The target is a CtsR N-terminal helix-turn-helix domain-containing protein from Acidaminococcaceae. The site is a mostly helical surface near its C-terminus, with hydrophobic side chains flanked by charged and polar ones. All structures and outcomes here come from a prediction model, and real binding may differ.

Target sequence: MRNIADVIEQFIISELFANDEDSINVKRSQLAEKLSCAPSQITYTLTTRFTPDKGFEVESKRGNGGFIRIVRLPQERTPKKLSLPPQIESAEGMVDALVEHRMITMREGRLLSYFLSFLGDHVTEKDKEKMIVSAYQSLTKGA

Starting binder, the first running best: PSISEQFEDIKERIEEVKDDPDLKEKAEELQEDIDDIMDEEDPHDVKNGIGALMLKIGFVFERNGGKHAEEAEELGHDLKNILDEVSEREQ

Predicted starting complex, target first:
């Protein structure tokens, strides 16, 4: 079974990013019930995985029945050095990985996937992957 | 219109984006990329150049909260038309 913190993180990410929302409000007890975990494990995940240096802010509202607000902070548009998992074998997989690692926004990923569909069979998958890397690297320098 | 005329039209539309100071330098780079593609003689290199240009436009124009996202989509479609035309001449 996966680490419960991973399950909690994936659920919150899915709810927050699937609809391109800047924030969500959750009740700790409801989330713990839905994911079959202890409320303390929700708190642990929020304090370790949803921090400002990872692009999030967590707000707890006092006296409000344990509601917490998870805010997606504006992502920096300056690209980091590209570092991708090995075994990416498709251009669509590479875009998905960039979004998952927060190297690009979900909206950027959707547009890239749309343009990749235009390339079809005119361009090999290997060349598509090279194009994605080159385009990403150009964001920082313009050279 | 010829392929060259289609590329020149795209360069002119990119020129208009330079009014946004956040995009000016990147827009100049895109125009240089177009000039490089227009100098390519190998259709394989032309097609790969068009693909790279599409992806760069996607990144560059989606910034600023997506202010230029509609223009990015229009440019992408126009580049697709050139890509298709280049591919047809190979066959």
């Amino acid at each position: 079974m996966r680490n419960i913190a991973d399950v909690i993180e994936q659920f919150i990410i899915s709810e927050l990013f699937a609809n391109d929302e800047d924030s969500i409000n959750v009740k700790r007890s409801q989330l713990a019930e839905k994911l079959s975990c202890a409320p303390s494990q929700i708190t642990y995940t929020l304090t370790t995985r949803f921090t400002p240096d990872k692009g999030f802010e967590v707000e707890s509202k006092r006296g409000n029945g344990g509601f917490i607000r998870i805010v997606r902070l504006p992502q920096e548009r300056t690209p980091k050095k590209l570092s991708l998992p090995p075994q990416i074998e498709s251009a669509e997989g590479m875009v998905d990985a960039l979004v998952e690692h927060r190297m690009i926004t979900m909206r950027e990923g959707r547009l890239l996937s749309y343009f990749l569909s235009f390339l079809g069979d005119h361009v090999t998958e290997k060349d598509k992957e090279k194009m994605i890397v080159s385009a990403y690297q150009s964001l920082t320098k313009g050279a | 219109p010829s392929i060259s005329e289609q590329f020149e039209d795209i360069k002119e539309r990119i020129e208009e984006v330079k009014d946004d100071p956040d995009l000016k330098e990147k827009a100049e780079e895109l125009q240089e990329d177009i000039d490089d593609i227009m100098d390519e003689e190998d259709p394989h290199d032309v097609k790969n150049g068009i693909g790279a240009l599409m992806l760069k436009i996607g990144f560059v124009f989606e910034r600023n909260g997506g202010k230029h996202a509609e223009e990015a989509e229009e440019l992408g479609h126009d580049l697709k038309n050139i890509l298709d035309e280049v591919s047809e001449r190979e066959q």

## Candidate 1

In binder helix 3, Lys56 rests on target Ala135, and Gly58 grazes target Leu111 and Phe115. Does Lys56→Tyr + Gly58→Glu raise predicted binding?

It doesn't; it lowers it sharply, leaving no reliable pose. Burying a charge among hydrophobic residues may be costly, though the bulky tyrosine could also be responsible.

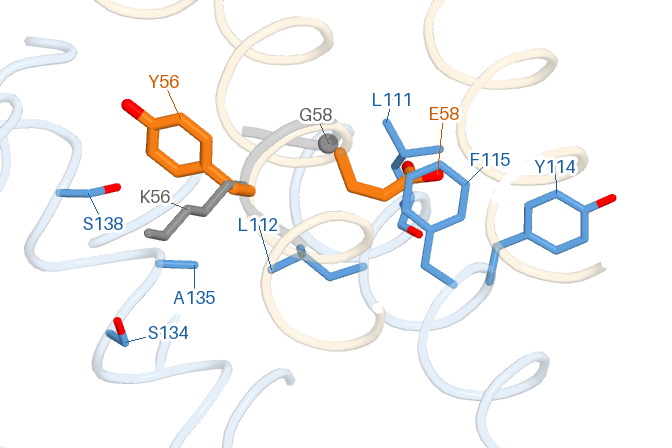
Lys56→Tyr + Gly58→Glu overlaid on the earlier pose near target Leu111, Phe115 and Ala135, with old side chains gray, new ones orange and target residues blue. Here and below, any dashes link polar atoms that lie close in one sampled model; the discussion ignores those that don't recur across predictions.

## Candidate 2

Binder loop residue Gly65 brushes target Arg107, while Gly76 in helix 4 skims target Phe115 and Phe118. Would Gly65→Trp + Gly76→Tyr improve the modelled complex?

No, it is a major setback, and the model cannot place the binder confidently. Either ring may need more room than a glycine site offers.

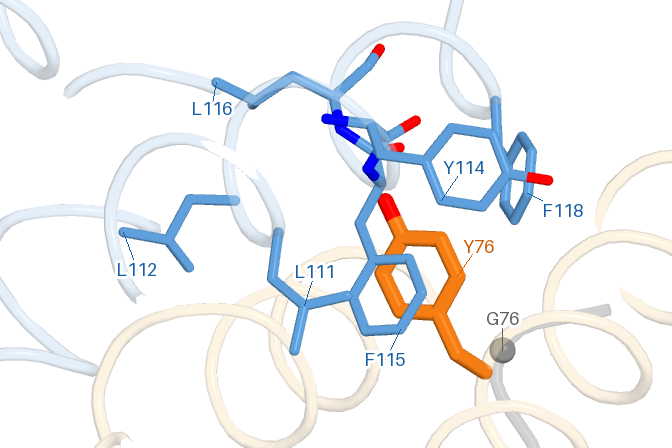
Gly76→Tyr overlaid on the earlier pose near target Phe115 and Phe118.

## Candidate 3

Glu25 in binder helix 2 has no steady target contact, and Gly58 grazes target Leu111 and Phe115. Is predicted binding impaired by Glu25→Asn + Gly58→Ala?

Not at all; it is enhanced, and this becomes the running best. Ala58 packs against target Leu111, Leu112 and Phe115, while Asn25 stays off the interface. Alanine is the likelier cause, since its methyl can fill a small hydrophobic gap and steady the helix, but it is not tested alone.

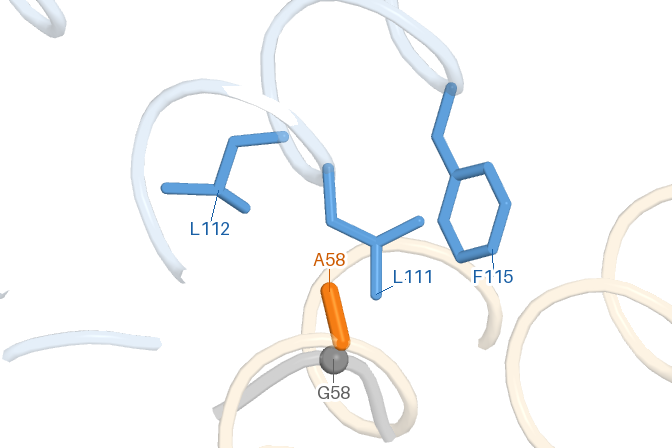
Gly58→Ala beside target Leu111, Leu112 and Phe115.

## Candidate 4

Asn48 in binder helix 3 hydrogen-bonds to target Asp127 and touches Met131; Lys80 in helix 4 lies against target Phe118. Is Asn48→Val + Lys80→Leu harmful or helpful to the predicted complex?

Very harmful. Both new side chains keep those neighbours, but valine cannot make the hydrogen bond. Despite new contacts nearby, binder residues 54, 58 and 59 lose some hydrophobic packing, suggesting a less snug fit.

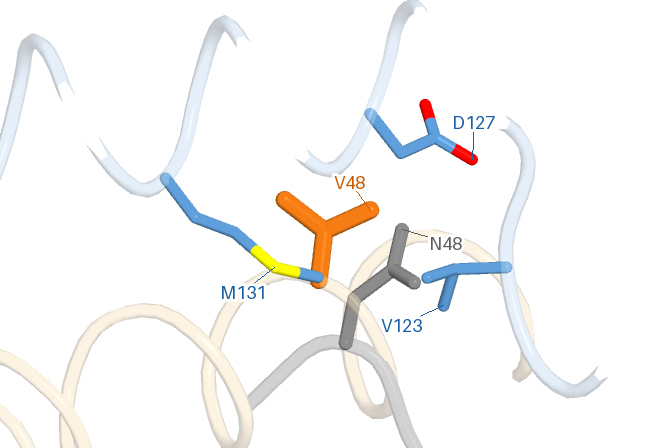
Asn48→Val beside target Asp127 and Met131.

## Candidate 5

Met54 in binder helix 3 contacts target Phe115, Phe118 and Leu119; Leu83 in helix 4 contacts target Leu119 and His122. Before ordering Met54→His + Leu83→Tyr, should we expect it to hurt binding?

Yes, predicted binding suffers badly, and no convincing pose emerges. A polar, rigid histidine may replace flexible methionine poorly, and tyrosine could add crowding.

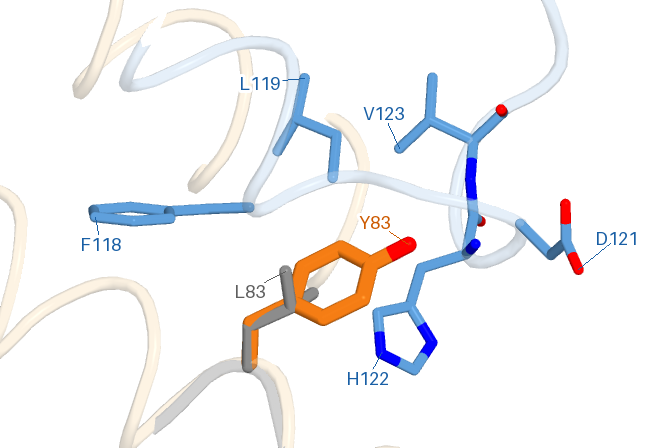
Leu83→Tyr overlaid on the earlier pose near target Leu119 and His122.

## Candidate 6

In binder helix 4, His77 hydrogen-bonds to target Tyr114 and touches Phe118, while Leu83 meets target Leu119 and His122. Does His77→Ile + Leu83→Tyr raise computed binding?

It doesn't; it lowers it greatly. Ile77 keeps target Phe118 but loses the hydrogen bond. Tyr83 additionally reaches target Val123, while binder Asn48 and Asp84 lose hydrogen bonds too. Tyrosine may wedge the surfaces apart, though it is never tried alone.

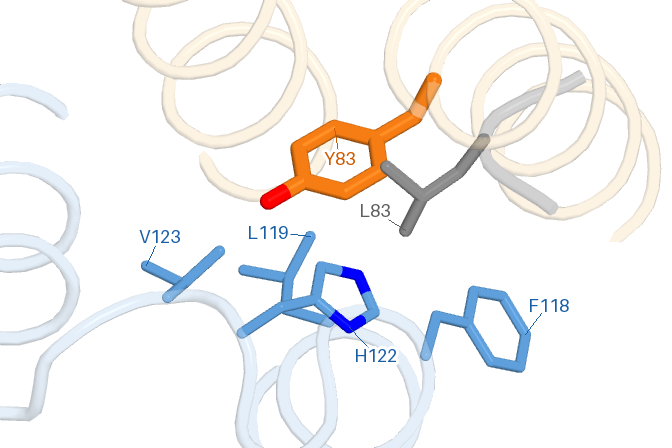
Leu83→Tyr beside target Leu119, His122 and Val123.

## Candidate 7

Binder Met54 sits on target Phe115, Phe118 and Leu119, and Asp84 in helix 4 hydrogen-bonds to target His122. Would Met54→Tyr + Asp84→Arg improve on the running best?

No, it is a severe predicted setback, with the binder's placement uncertain. Both rings tried at 54 accompany this result, hinting that the spot needs a pliable chain, although the charge reversal could contribute.

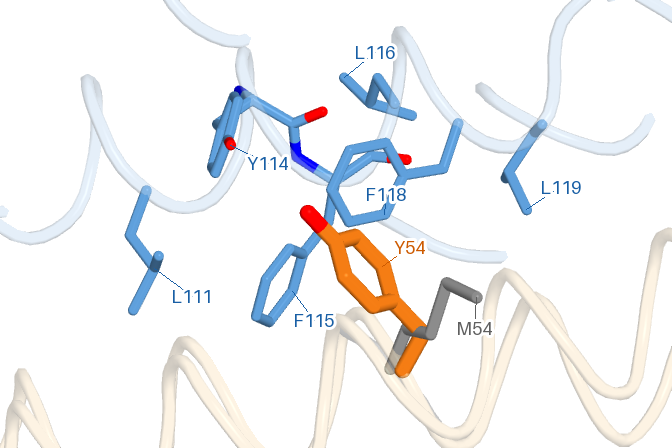
Met54→Tyr overlaid on the earlier pose near target Phe115, Phe118 and Leu119.

## Candidate 8

Lys47 in binder helix 3 lightly touches target His122 and Val123, and Leu83 leans on target Leu119 and His122. Is modelled binding impaired by Lys47→His + Leu83→Ser?

No, it is preserved, and the running best stands. His47 only grazes target Val123, and Ser83 makes no lasting contact. Position 83 seems to tolerate shrinking better than enlargement.

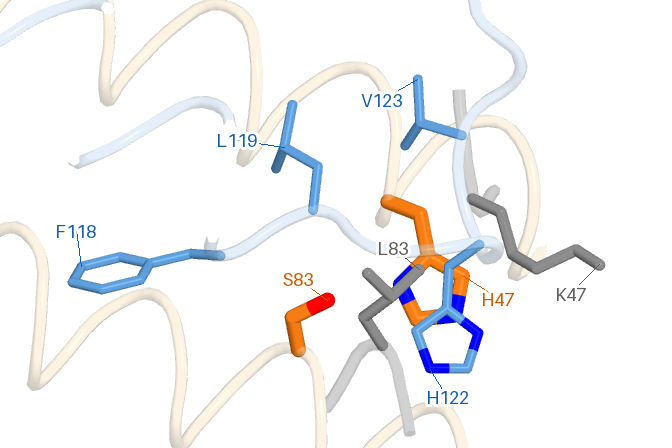
Lys47→His + Leu83→Ser near target Leu119, His122 and Val123.

## Candidate 9

In binder helix 3, Lys47 skims target His122 and Val123, while Phe59 contacts target Ile104, Leu112, Ala135, Tyr136 and Leu139. Is Lys47→Met + Phe59→Leu harmful or helpful in the model?

Helpful, and both mutations join the running best. Met47 packs against target His122. Leu59 gives up target Ile104 and Tyr136, keeps the others and adds Glu108, while binder Lys56 gains target Ser138. Leucine may seat the helix better, or methionine may supply the gain; their contributions cannot be separated.

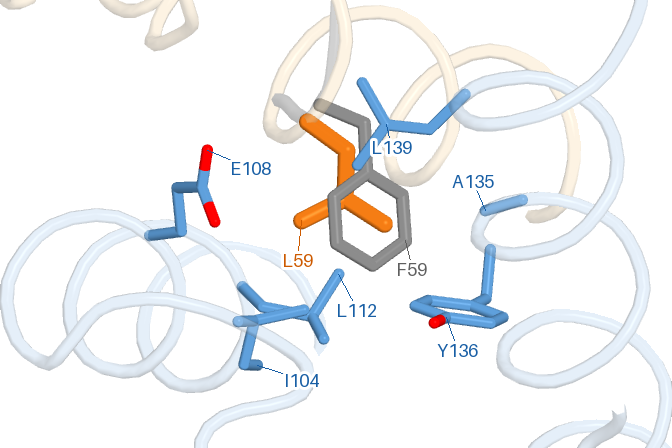
Phe59→Leu near target Leu112, Ala135 and Leu139, with the old binder overlaid on the new pose.

## Candidate 10

Binder loop residue Gly66 brushes target Arg107, and Asn81 in helix 4 has no steady target partner. Before Gly66→Pro + Asn81→Asp is ordered, is it expected to hurt binding?

No, it is essentially neutral and is not kept. Neither new residue holds a target contact, which probably explains the indifference.

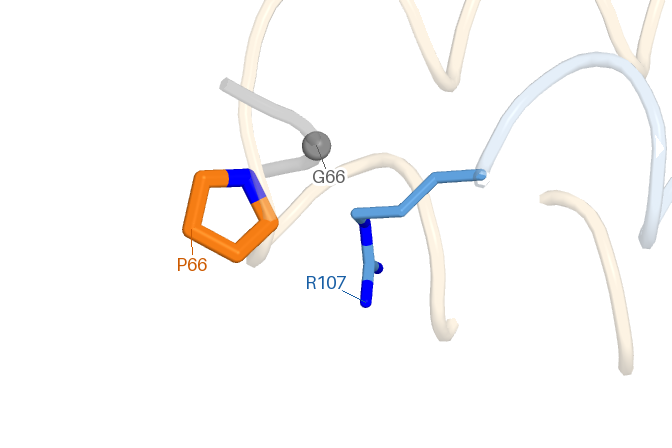
Gly66→Pro near target Arg107.

## Candidate 11

Binder Gly66 skims target Arg107, and Glu73 in helix 4 rests on target Tyr114. Does Gly66→Pro + Glu73→Leu raise predicted binding?

It doesn't; binding is flat. Leu73 adds target Leu111, and binder Arg63 hydrogen-bonds to the backbone of target Met103. These additions may be too peripheral to matter.

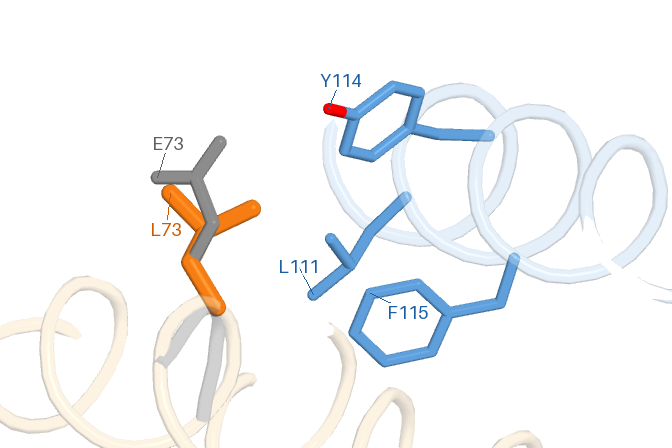
Glu73→Leu near target Leu111 and Tyr114, with the old binder overlaid on the new pose.

## Candidate 12

Binder loop residue Arg63 lies against target Leu139; Ser87 in helix 4 hydrogen-bonds to target His122. Would Arg63→Glu + Ser87→Thr improve the computed complex?

No, it is a setback. Glu63 only grazes target Leu139 and Glu108, whose charge may repel it. Thr87 still touches target His122 but loses the hydrogen bond, and binder Asn48 loses its bond to target Asp127.

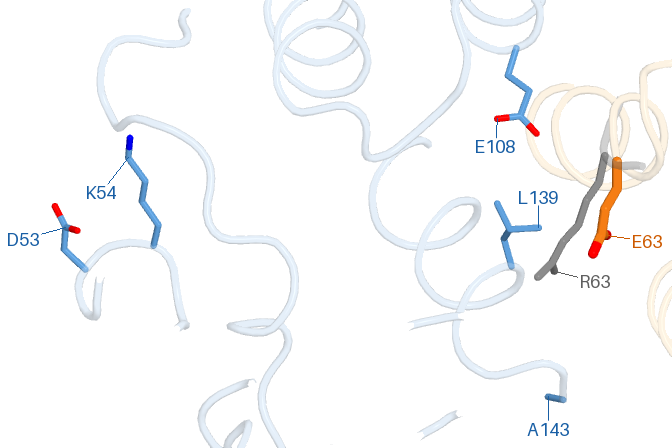
Arg63→Glu near target Glu108 and Leu139.

## Candidate 13

Ala52 in binder helix 3 lightly touches target Met131, and Arg63 rests on target Leu139. Is predicted binding impaired by Ala52→Tyr + Arg63→Lys?

Yes, it is impaired. Tyr52 reaches target Ser134 and Ala135, but Lys63 leaves Leu139, and binder Asn48 again loses its hydrogen bond. Both replacements at 63 give up packing, so arginine's shape may matter beyond its charge, though the accompanying mutations cloud this.

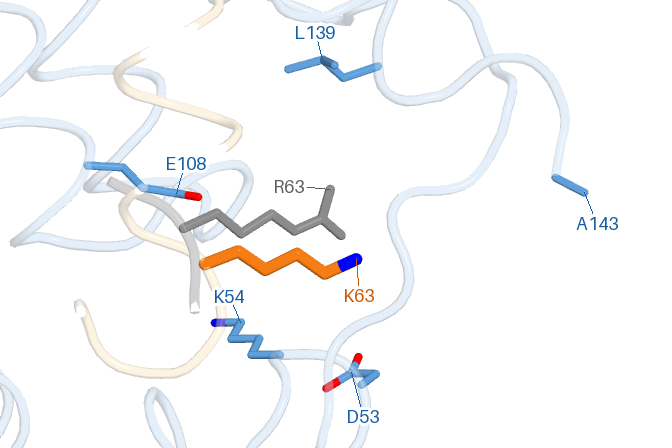
Arg63→Lys near target Glu108 and Leu139.

## Candidate 14

Binder Lys56 contacts target Ala135 and Ser138, and Ser87 hydrogen-bonds to target His122. Is Lys56→Pro + Ser87→Arg harmful or helpful to the modelled complex?

Strongly harmful. Arg87 keeps the hydrogen bond, but Pro56 retains only target Ala135, and binder Asn48 loses target Asp127 and Met131. Proline lacks a backbone NH and plausibly distorts helix 3.

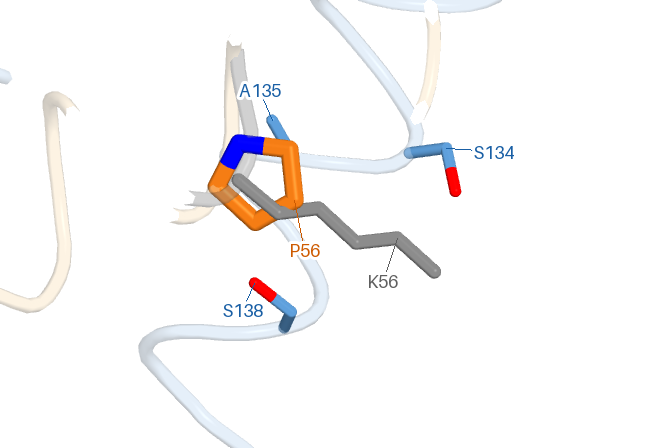
Lys56→Pro beside target Ala135 and Ser138.

## Candidate 15

Binder Gly66 and Ala69, the latter in helix 4, both graze target Arg107. Before ordering Gly66→Pro + Ala69→Val, should we expect weaker binding?

No, the prediction is essentially neutral. Pro66 has no steady contact and Val69 merely brushes target Leu111, so both probably lie outside the interface core.

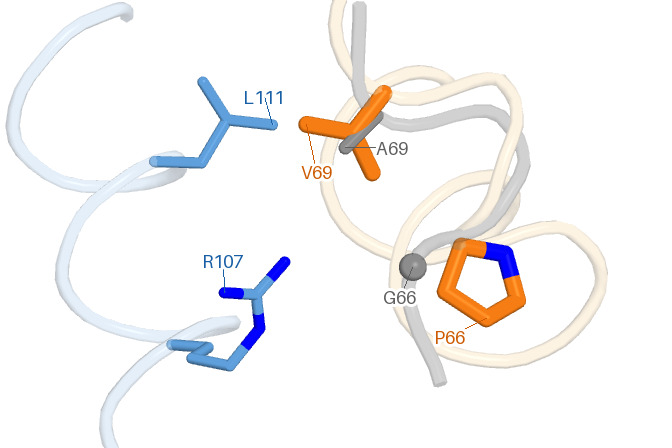
Gly66→Pro + Ala69→Val near target Arg107 and Leu111.

## Candidate 16

Binder Met47 lies on target His122, and Ala69 skims target Arg107. Does Met47→Leu + Ala69→Arg raise computed binding?

It doesn't; binding is level. Arg69 touches target Leu111 and hydrogen-bonds to the backbone of Arg107, but also approaches that residue's positive charge. Leu47 only brushes target His122 and Val123. Gains and losses may cancel.

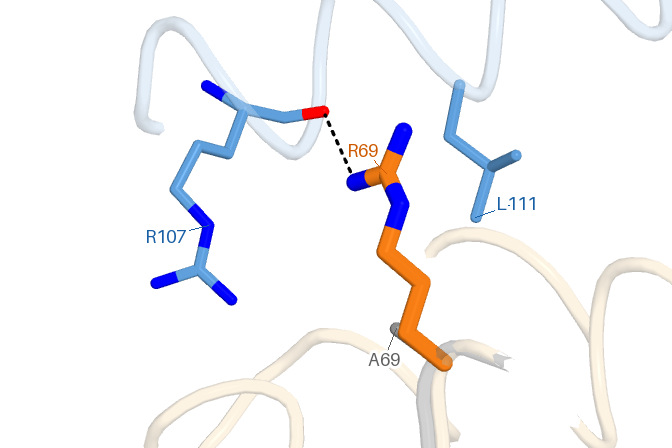
Ala69→Arg beside target Arg107 and Leu111.

## Candidate 17

Binder Lys56 meets target Ala135 and Ser138, while Gly66 brushes target Arg107. Would Lys56→Val + Gly66→Trp improve on the running best?

No, it is a large predicted setback. Val56 loses target Ser138, and Trp66 reaches target Leu16, Phe17 and Arg72, outside the main site. Valine's poor fit in helices or tryptophan's bulk could be responsible.

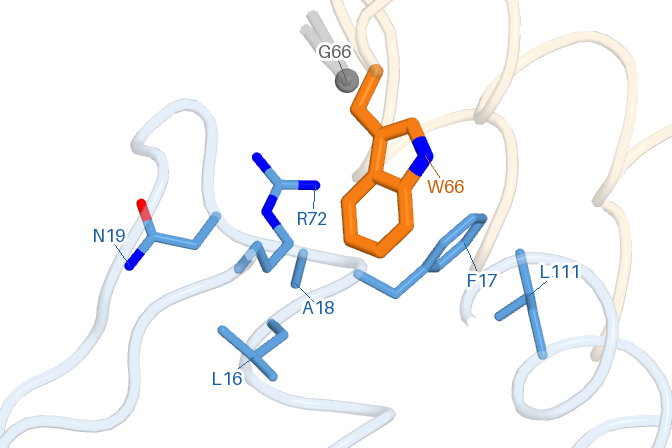
Gly66→Trp near target Leu16, Phe17 and Arg72, with the old binder overlaid on the new pose.

## Candidate 18

In binder helix 3, Leu55 nestles among target Leu112, Leu116, Met131 and Ile132, and Glu62 forms a salt bridge with target Arg107. Is modelled binding impaired by Leu55→Met + Glu62→Leu?

No, it is preserved, and the running best stays. Met55 trades target Ile132 for Phe115. Leu62 loses the salt bridge but adds target Leu111, so hydrophobic packing may compensate.

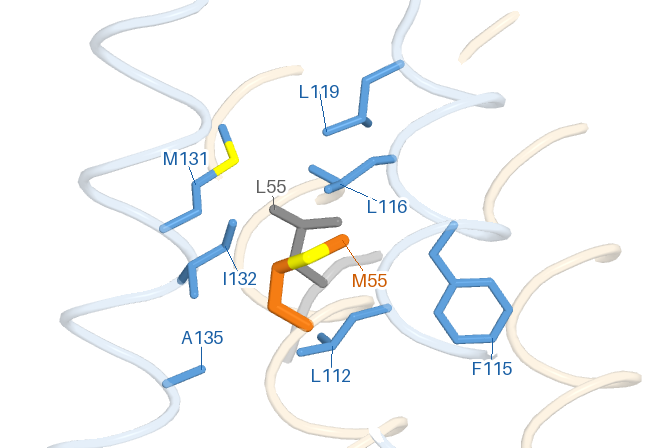
Leu55→Met among target Leu112, Phe115, Leu116 and Met131.

## What the predictions favor

The overall best is candidate 9, carrying Glu25→Asn + Lys47→Met + Gly58→Ala + Phe59→Leu. It is predicted to be far better than the start, with a confidently modelled interface.

Final sequence: PSISEQFEDIKERIEEVKDDPDLKNKAEELQEDIDDIMDEEDPHDVMNGIGALMLKIALVFERNGGKHAEEAEELGHDLKNILDEVSEREQ

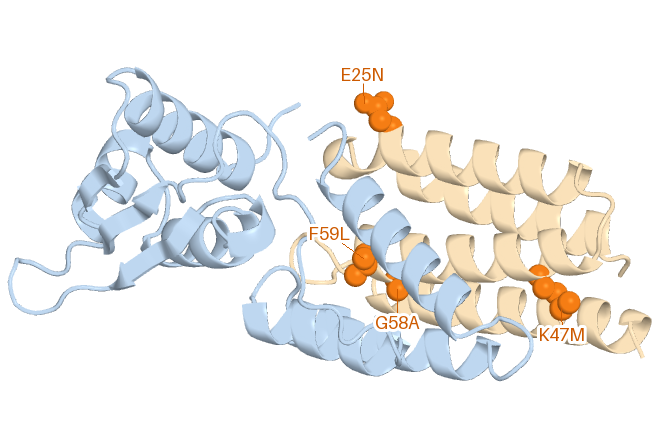
The final complex, with the target pale blue, the binder pale orange and changed side chains as orange spheres.

The predictions favor a binder whose helix 3 lays modest, nonpolar side chains on the target's hydrophobic patch: methionine at 54 against Phe115 and Phe118, leucine or methionine at 55 against Leu112 and Leu116, alanine at 58 against Leu111 and Phe115, and leucine at 59 against Ala135 and Leu139.

Around that core, they favor binder Met47 on target His122, hydrogen bonds from binder Asn48 and His77 to target Asp127 and Tyr114, and the long side chains of binder Lys56 and Arg63. Binder positions 62, 69 and 73 appear more forgiving.

Because mutations come in pairs, the warnings are tentative. The predictions disfavor rings at binder positions 54 and 83, large residues replacing glycines near the interface, a charge at 58, and tyrosine, proline or valine at 56.